The target is an acetyltransferase from Streptomyces.

Target sequence: MTAVVIDNQSESRFELHEDEKLAGFAEYHAFKDEIAFLHTEIGKQFGGRGLAGRLIGTALDTARERHLKVLPYCPFVRGYITKHPEYTDLVPQDDRARFGL

Starting nanobody, numbered sequentially along its chain: QVQLVESGGGLVQAGGSLRLSCAASGNISNINIMGWYRQTPGSQRELVATILIYGRSIAGNTNYVDSVKGRFTISGDNAKNTVYLQMSSLKPEDTAVYYCNLRLSGSLDEPGKNYWGQGTQVTVSS

This is the structural model for those sequences.
């Protein structure tokens, strides 16, 4: 089994592929130095396997590498940041309270 | 199927104001972004303003290109599935065809879709 996360920039989403099947995605809107995470889905057959964390962790690592500020409208992304607070610095300080961070 | 209808363009003197409207209809229950773009002949379509659309829980975040900040305001009326662009202090460089854009969320079966209006001409005379 091979799992890989890619950034599908033409469709504005990070995609998790397992054995060449789309297992999940994190949809975003990027503008200037900001990336807003809007909607995340993980296929039901892939739930409970830590794959959402791999998808979101890779997306946040990528945002850091690109020097992007993160706006986590998506509950999956907010939940991941709560469990992994090293990513909180990606969220602009003035926005943290409204995202519960 | 989604349809977007822009209105409100026209000819205006520099320093004047216009309000653009974009009404969305069709299968639009999963909108997550609406916005305005503009294009002059021979150039790529340029983002002007966006508004993130969430149901009742989070007010939409707005973004503006630097050249219109403080002069243009994007707003929405979720009850009418309509967004507006209030343009003030218009300059000749704002002359363009303005296009409404709507993005629906994607799914595991397909990526999100972008829909475009037919465009409305804004002409600002000096």
């Amino acid at each position: 089994m091979t799992a890989v996360v890619i950034d599908n920039q033409s469709e504005s989403r990070f995609e998790l592929h397992e054995d060449e099947k789309l297992a999940g995605f994190a949809e975003y809107h990027a503008f200037k130095d900001e990336i807003a995470f809007l909607h995340t889905e993980i296929g039901k057959q892939f739930g409970g396997r830590g794959l959402a964390g791999r998808l979101i962790g890779t997306a946040l690592d990528t945002a850091r590498e690109r020097h992007l500020k993160v706006l986590p409208y998506c509950p999956f992304v907010r939940g991941y940041i709560t469990k992994h607070p090293e990513y909180t610095d990606l969220v602009p300080q003035d926005d943290r309270a409204r995202f519960g961070l | 199927q989604v349809q977007l209808v822009e209105s409100g363009g026209g000819l205006v003197q520099a320093g004047g104001s216009l309000r653009l409207s974009c009404a969305a209809s069709g299968n639009i229950s999963n909108i997550n972004i609406m916005g305005w773009y503009r294009q002059t002949p021979g150039s790529q379509r340029e983002l002007v303003a966006t508004i993130l659309i969430y149901g009742r829980s989070i007010a939409g975040n707005t973004n503006y290109v630097d050249s219109v900040k403080g002069r243009f305001t994007i707003s929405g009326d979720n009850a009418k599935n309509t967004v507006y662009l209030q343009m003030s202090s218009l300059k000749p460089e704002d002359t363009a065809v303005y296009y409404c854009n709507l993005r629906l969320s994607g799914s595991l079966d397909e990526p999100g879709k972008n829909y475009w209006g037919q465009g409305t001409q804004v002409t600002v005379s000096s």

All structures and binding effects here are model predictions and may differ from what experiments would show.

The first step made S29Y+I53N, and the variant's predicted affinity for the target decreased. Neither position, 29 in CDR1 or 53 in CDR2, held a steady contact before or after. Elsewhere the binder's Ala59, Asn61 and Gly112 gained backbone hydrogen bonds to the target's Arg98, Tyr73 and Glu11, respectively. These gains did not explain the decline, which could not be assigned to either edit, and the starting design was retained.

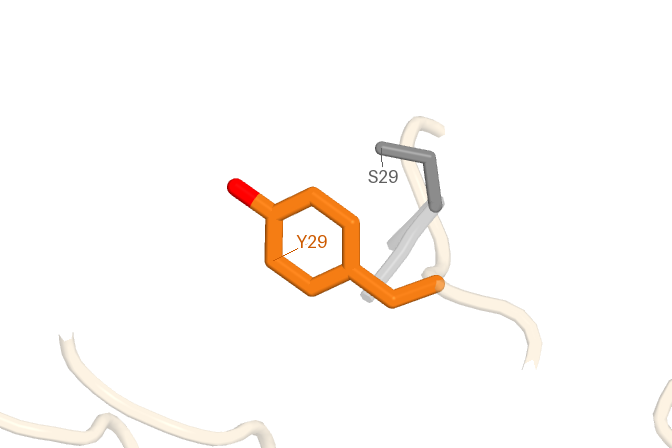
The S29Y edit, with no target residue near enough to draw; close-ups show old side chains in gray, new ones in orange and target residues in blue. The close-ups each come from a single predicted structure, whose polar contacts are dashed; only those that persist from model to model count as bonds in the text.

The binder was next altered by L52K, and its predicted grip was greatly loosened. Leu52, in CDR2, had rested against the target's His29, Leu38 and Tyr73, whereas the lysine variant could not be placed reliably on the target. This largely nonpolar patch probably suited a branched hydrocarbon and offered little compensation for burying a charge. Leucine stayed.

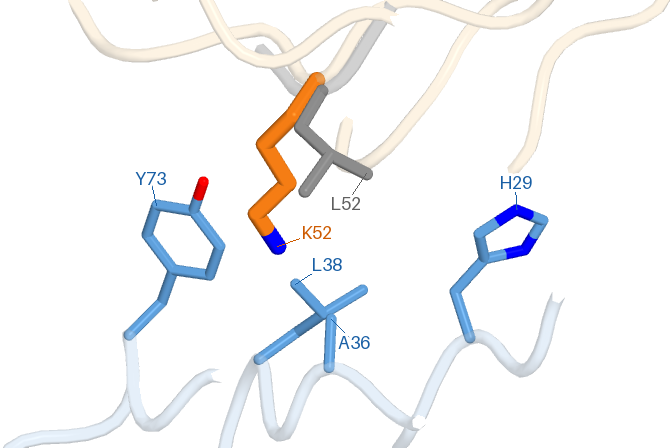
L52K laid onto the earlier design's pose, beside the target's His29, Ala36, Leu38 and Tyr73.

The following step tried S107Y+P111K in CDR3. Of the two, the variant and the best design so far, the latter was the better predicted binder. The backbone of Ser107 had hydrogen-bonded to the target's Arg13, while tyrosine only grazed Arg13, Phe25 and Glu41. Lys111 lay against the target's Glu11 as proline had, without forming a salt bridge. The binder's Arg103 also exchanged its bonds to Glu11 and Glu27 for hydrogen bonds to Ser12 and the backbone of Tyr28. The larger side chains may have shifted the loop, and both were dropped.

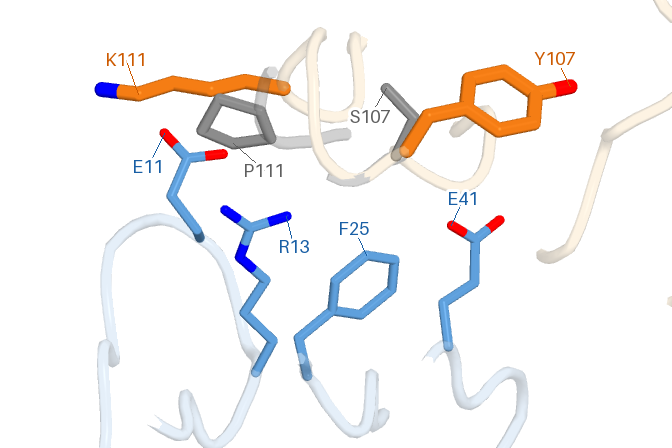
S107Y+P111K with the target's Glu11, Arg13, Phe25 and Glu41.

For binding to the target, I33H+L108E was predicted to be strongly detrimental. Ile33 in CDR1 had packed against the target's His29 and Leu38, and Leu108 in CDR3 against the strand residues Leu22, Gly24 and Phe25. The variant had no dependable binding pose. Both edits put polar groups where hydrocarbon had been, and a carboxylate seemed particularly ill suited to the surface under Leu108, but their effects could not be separated. Neither was kept.

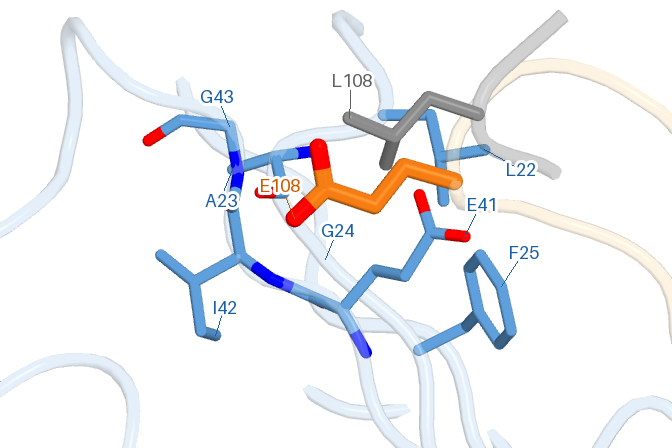
L108E laid onto the earlier design's pose, with the target's Leu22 to Phe25 and Glu41 to Gly43.

With L52G+P111F, the binder was likely to be far looser than the best design so far. Again no trustworthy pose emerged. Glycine removed the side chain that had covered the target's His29, Leu38 and Tyr73, while phenylalanine replaced the compact, rigid proline beside Glu11. Lost packing at 52 would agree with the lysine result, although the new ring could also have contributed. The pair was discarded.

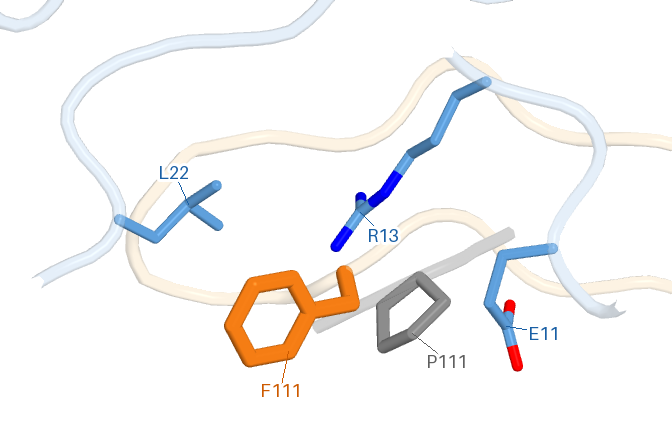
P111F near the target's Glu11, Arg13 and Leu22.

When I33F+S107G was evaluated, it was predicted to bind more weakly than the best design so far. Phe33 still met the target's His29 but lacked isoleucine's contact with Leu38. Gly107 preserved the hydrogen bond to Arg13, which required only backbone. A poorly fitting ring or a more flexible CDR3 might have been responsible, and neither edit was carried forward.

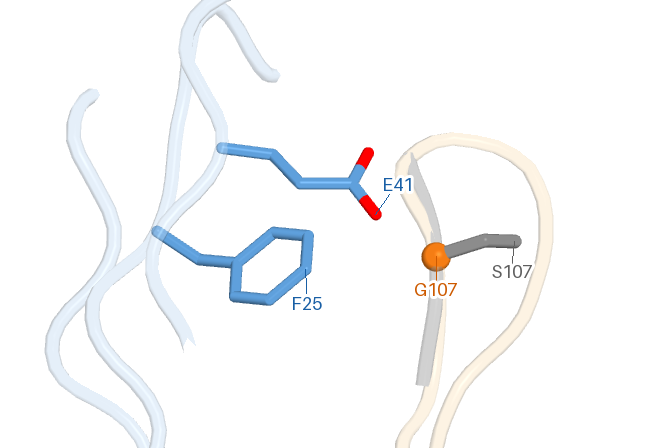
S107G with the target's Phe25 and Glu41.

The L108Y variant's computed affinity decreased. Leucine had covered the target's Leu22, Gly24 and Phe25. Tyrosine packed against Leu22, Ala23 and Gly43, hydrogen-bonded to the backbone of Leu22, and used its own backbone to bond to Glu41. The binder's Arg103 meanwhile lost its salt bridge to Glu27. The ring apparently sat differently from leucine, and the new hydrogen bonds did not make up for the change. It was rejected.

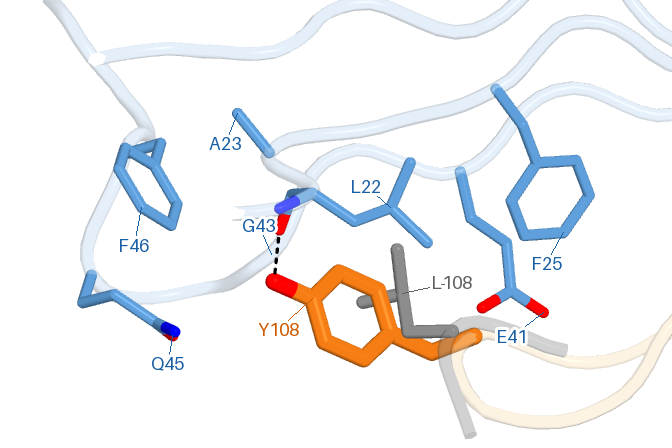
L108Y among the target's Leu22, Ala23, Phe25, Glu41, Gly43, Gln45 and Phe46.

Another step altered the binder by L108F, which loosened its modelled hold on the target. Phenylalanine kept all of leucine's partners and spread onto the target's Ala23, Glu41, Ile42 and Gly43, while the Arg103 salt bridge again disappeared. Since both aromatics fared worse, tyrosine's hydroxyl was unlikely to be the whole problem. The site seemed to prefer leucine's size and shape to a wider contact, so Leu108 remained.

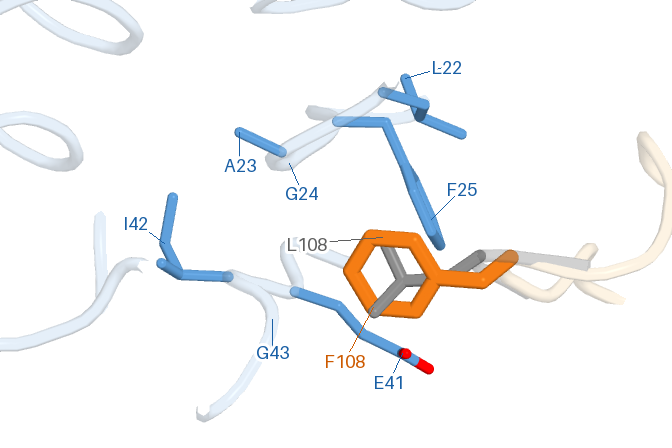
L108F against the target's Leu22 to Phe25 and Glu41 to Gly43.

Between L108E+G112A and the best design so far, the variant was by far the poorer predicted binder. Glu108 only brushed the target's Leu22, Phe25 and Glu41, giving up leucine's packing and bringing like charges near each other. Gly112 in CDR3 had lightly touched the target's Glu11 and Glu27, and alanine reached only Glu27. The binder's Arg103 lost its bonds to both glutamates. With both Glu108 variants faring so badly, the acid was the likelier cause, though it was never tested alone. Both edits were set aside.

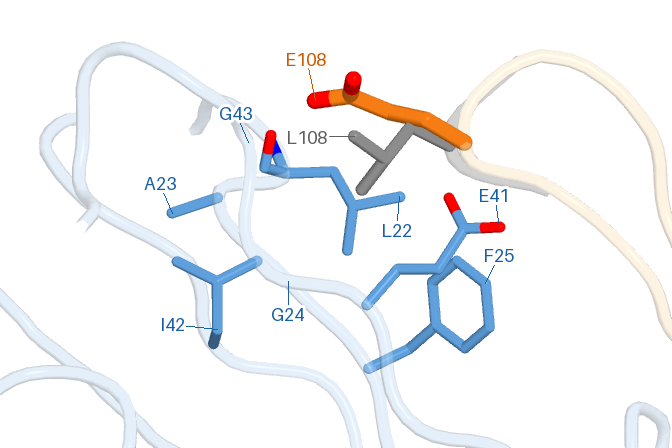
L108E beside the target's Leu22 to Phe25 and Glu41 to Gly43.

In the next step, P111S was neutral for predicted binding. Serine's hydroxyl offered a hydrogen bond to the target's Glu11 in place of proline's packing. The binder's Tyr54 gained contact with the target's Pro75, while Arg103 lost its bonds to the Glu11 backbone and to Glu27. Gains and losses may have balanced, which suggested that the salt bridge was dispensable. With no advantage to serine, proline stayed.

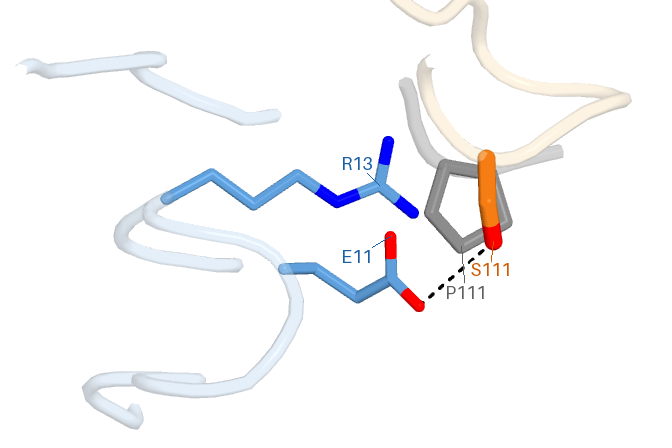
P111S with the target's Glu11 and Arg13.

G112S gave a binder likely on par with the best design so far. Like glycine, serine made only glancing contact with the target's Glu11 and Glu27. The binder's Arg103 traded those glutamates for the backbone of Tyr28, and Pro111 came away from Glu11. In return, Tyr54 reached the target's Pro75 and the Leu108 backbone bonded to Glu41. CDR3 seemed able to accommodate a small side chain here by rearranging, but the edit was not adopted.

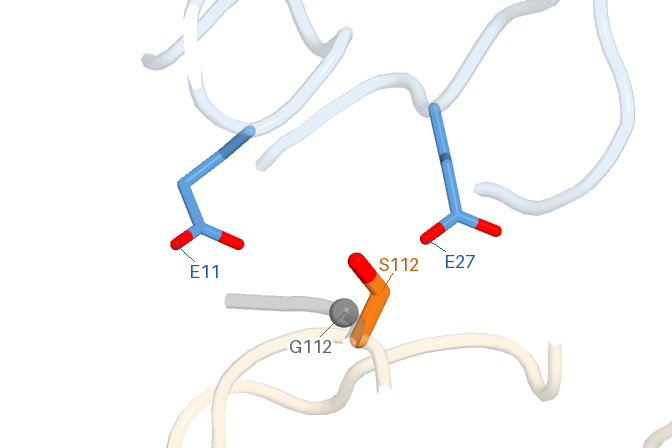
G112S near the target's Glu11 and Glu27.

On evaluation, I33S+S105A was expected to bind more strongly than the best design so far. Ser33 had no steady contact, relinquishing isoleucine's packing against the target's His29 and Leu38, while the binder's Thr50 now met His29. Ala105 in CDR3 lay against the target's His39 as serine had, and Arg103 moved its salt bridge from Glu27 to Glu11. A smaller residue at 33 may have let its neighbours settle, or a methyl group may have suited His39 better than a hydroxyl did. Neither edit could be credited alone, and both were carried forward.

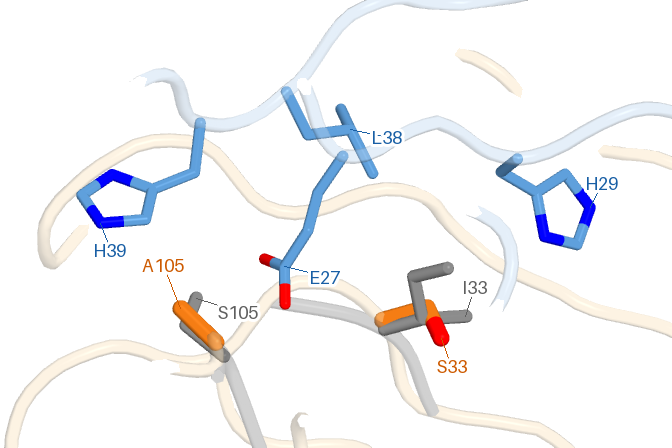
I33S+S105A with the target's Glu27, His29, Leu38 and His39.

The L52H+P111E variant's predicted affinity fell sharply. In the best design so far, Leu52 rested on the target's His29, and Pro111 on Glu11 and Arg13. The variant yielded no reliable pose. Glutamate at 111 might have been repelled by Glu11, but every replacement of Leu52 had now left the pose uncertain, pointing to a need for aliphatic packing there. The pair was dropped.

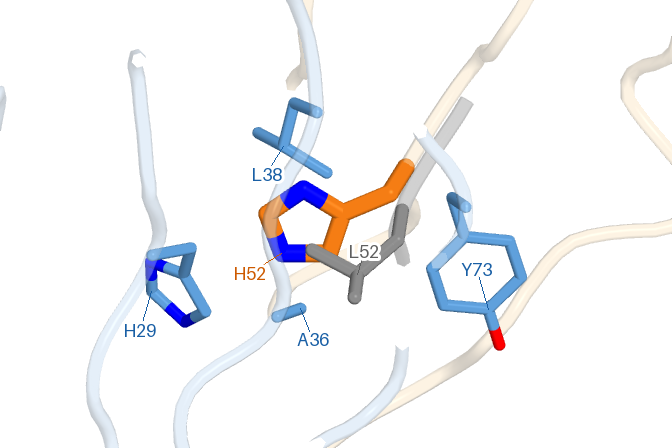
L52H with the target's His29, Ala36, Leu38 and Tyr73.

The binder was then altered by I53N, and its predicted grip was greatly tightened. Isoleucine had merely skimmed the target's Leu38, whereas asparagine packed against Leu38 and Tyr73. Much of CDR2 adjusted with it. Arg56 hydrogen-bonded to the target's Leu38 backbone, and Ile58 settled against Tyr73 and the helix residue Arg78. Tyr54 and Asn61 gave up their packing on Tyr73, and Thr50 left His29.

Asparagine tolerates backbone turns that β-branched isoleucine resists, so the gain plausibly came from a better loop shape. The same edit had been part of an unfavorable pair in the first step, so either S29Y had masked its benefit or it depended on I33S+S105A. It was kept.

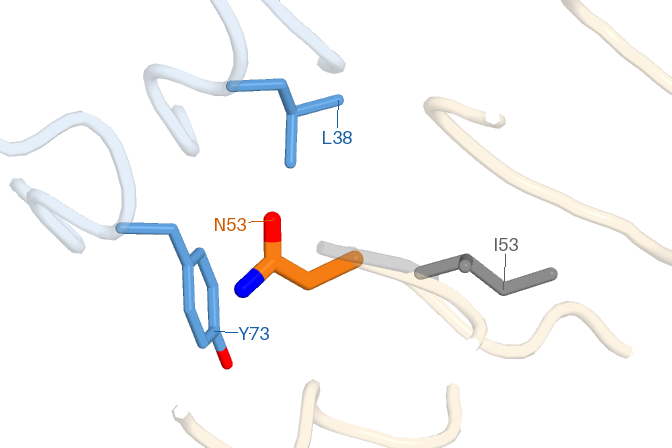
I53N beside the target's Leu38 and Tyr73.

Of I58W+S107I and the best design so far, the latter was much the better predicted binder. Ile58 had nestled among the target's Tyr73, Arg78 and Phe99, but tryptophan found no steady partner. The binder's Asn53 lost its packing and Ala59 its backbone hydrogen bond to Arg98, although Asn61 regained Tyr73. Position 107 only grazed the target's Arg13, Phe25 and Glu41 with either residue. Because the losses clustered in CDR2, an indole too bulky for the site was the likelier cause. Neither edit was retained.

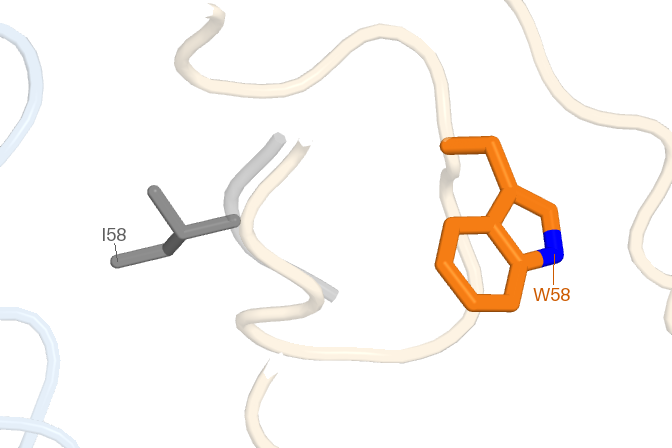
I58W with the old binder laid onto the new pose and no target residue close enough to draw.

For predicted binding, S107T was neutral. Threonine, like serine, lay only lightly against the target's Arg13, Phe25 and Glu41, so the added methyl group apparently found little to engage. Serine stayed.

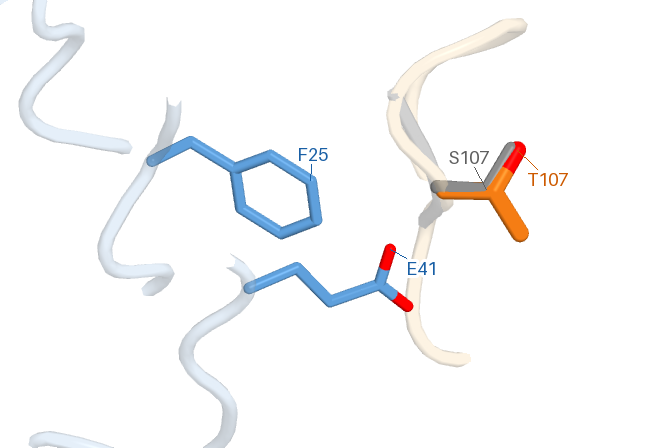
S107T near the target's Phe25 and Glu41.

The best design overall carried I33S+I53N+S105A. It had a confidently modelled interface and was predicted to bind far better than the starting nanobody.

Final sequence: QVQLVESGGGLVQAGGSLRLSCAASGNISNINSMGWYRQTPGSQRELVATILNYGRSIAGNTNYVDSVKGRFTISGDNAKNTVYLQMSSLKPEDTAVYYCNLRLAGSLDEPGKNYWGQGTQVTVSS

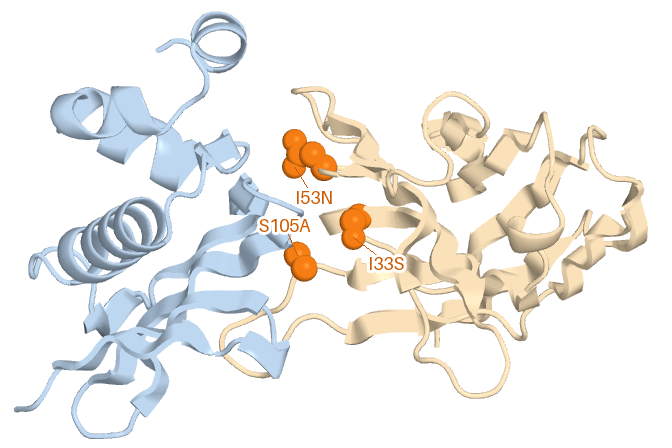
The final complex, with the target in pale blue, the binder in pale orange and the side chains that differ from the start as orange spheres.

Against this target, the predictions favored medium-sized aliphatic side chains at the main packing sites: Leu52 on the target's His29, Leu108 on Leu22, Gly24 and Phe25, and Ile58 among Tyr73, Arg78 and Phe99. They also favored Asn53 against Leu38 and Tyr73, in a design with the small residues Ser33 and Ala105. Around these, the binder's Asn32, Gly106 and Gly112 hydrogen-bonded to the target's Glu27, Arg103 to Glu11, Arg56 to Leu38, Ala59 to Arg98, and Asn61 to Tyr73 and Arg98. The framework added Leu47 and Asn63 on the target's Phe31, and a salt bridge from Asp66 to Lys32.

Small polar residues were tolerated at binder positions 107, 111 and 112, without predicted gain. The predictions argued against lysine at 52 and aromatic rings at 108 and, on the evidence of paired edits, against other replacements at 52, an acid at 108 and tryptophan at 58. They favored side chains that fit their sites and appeared to let the loops settle over larger ones that simply touched more of the target.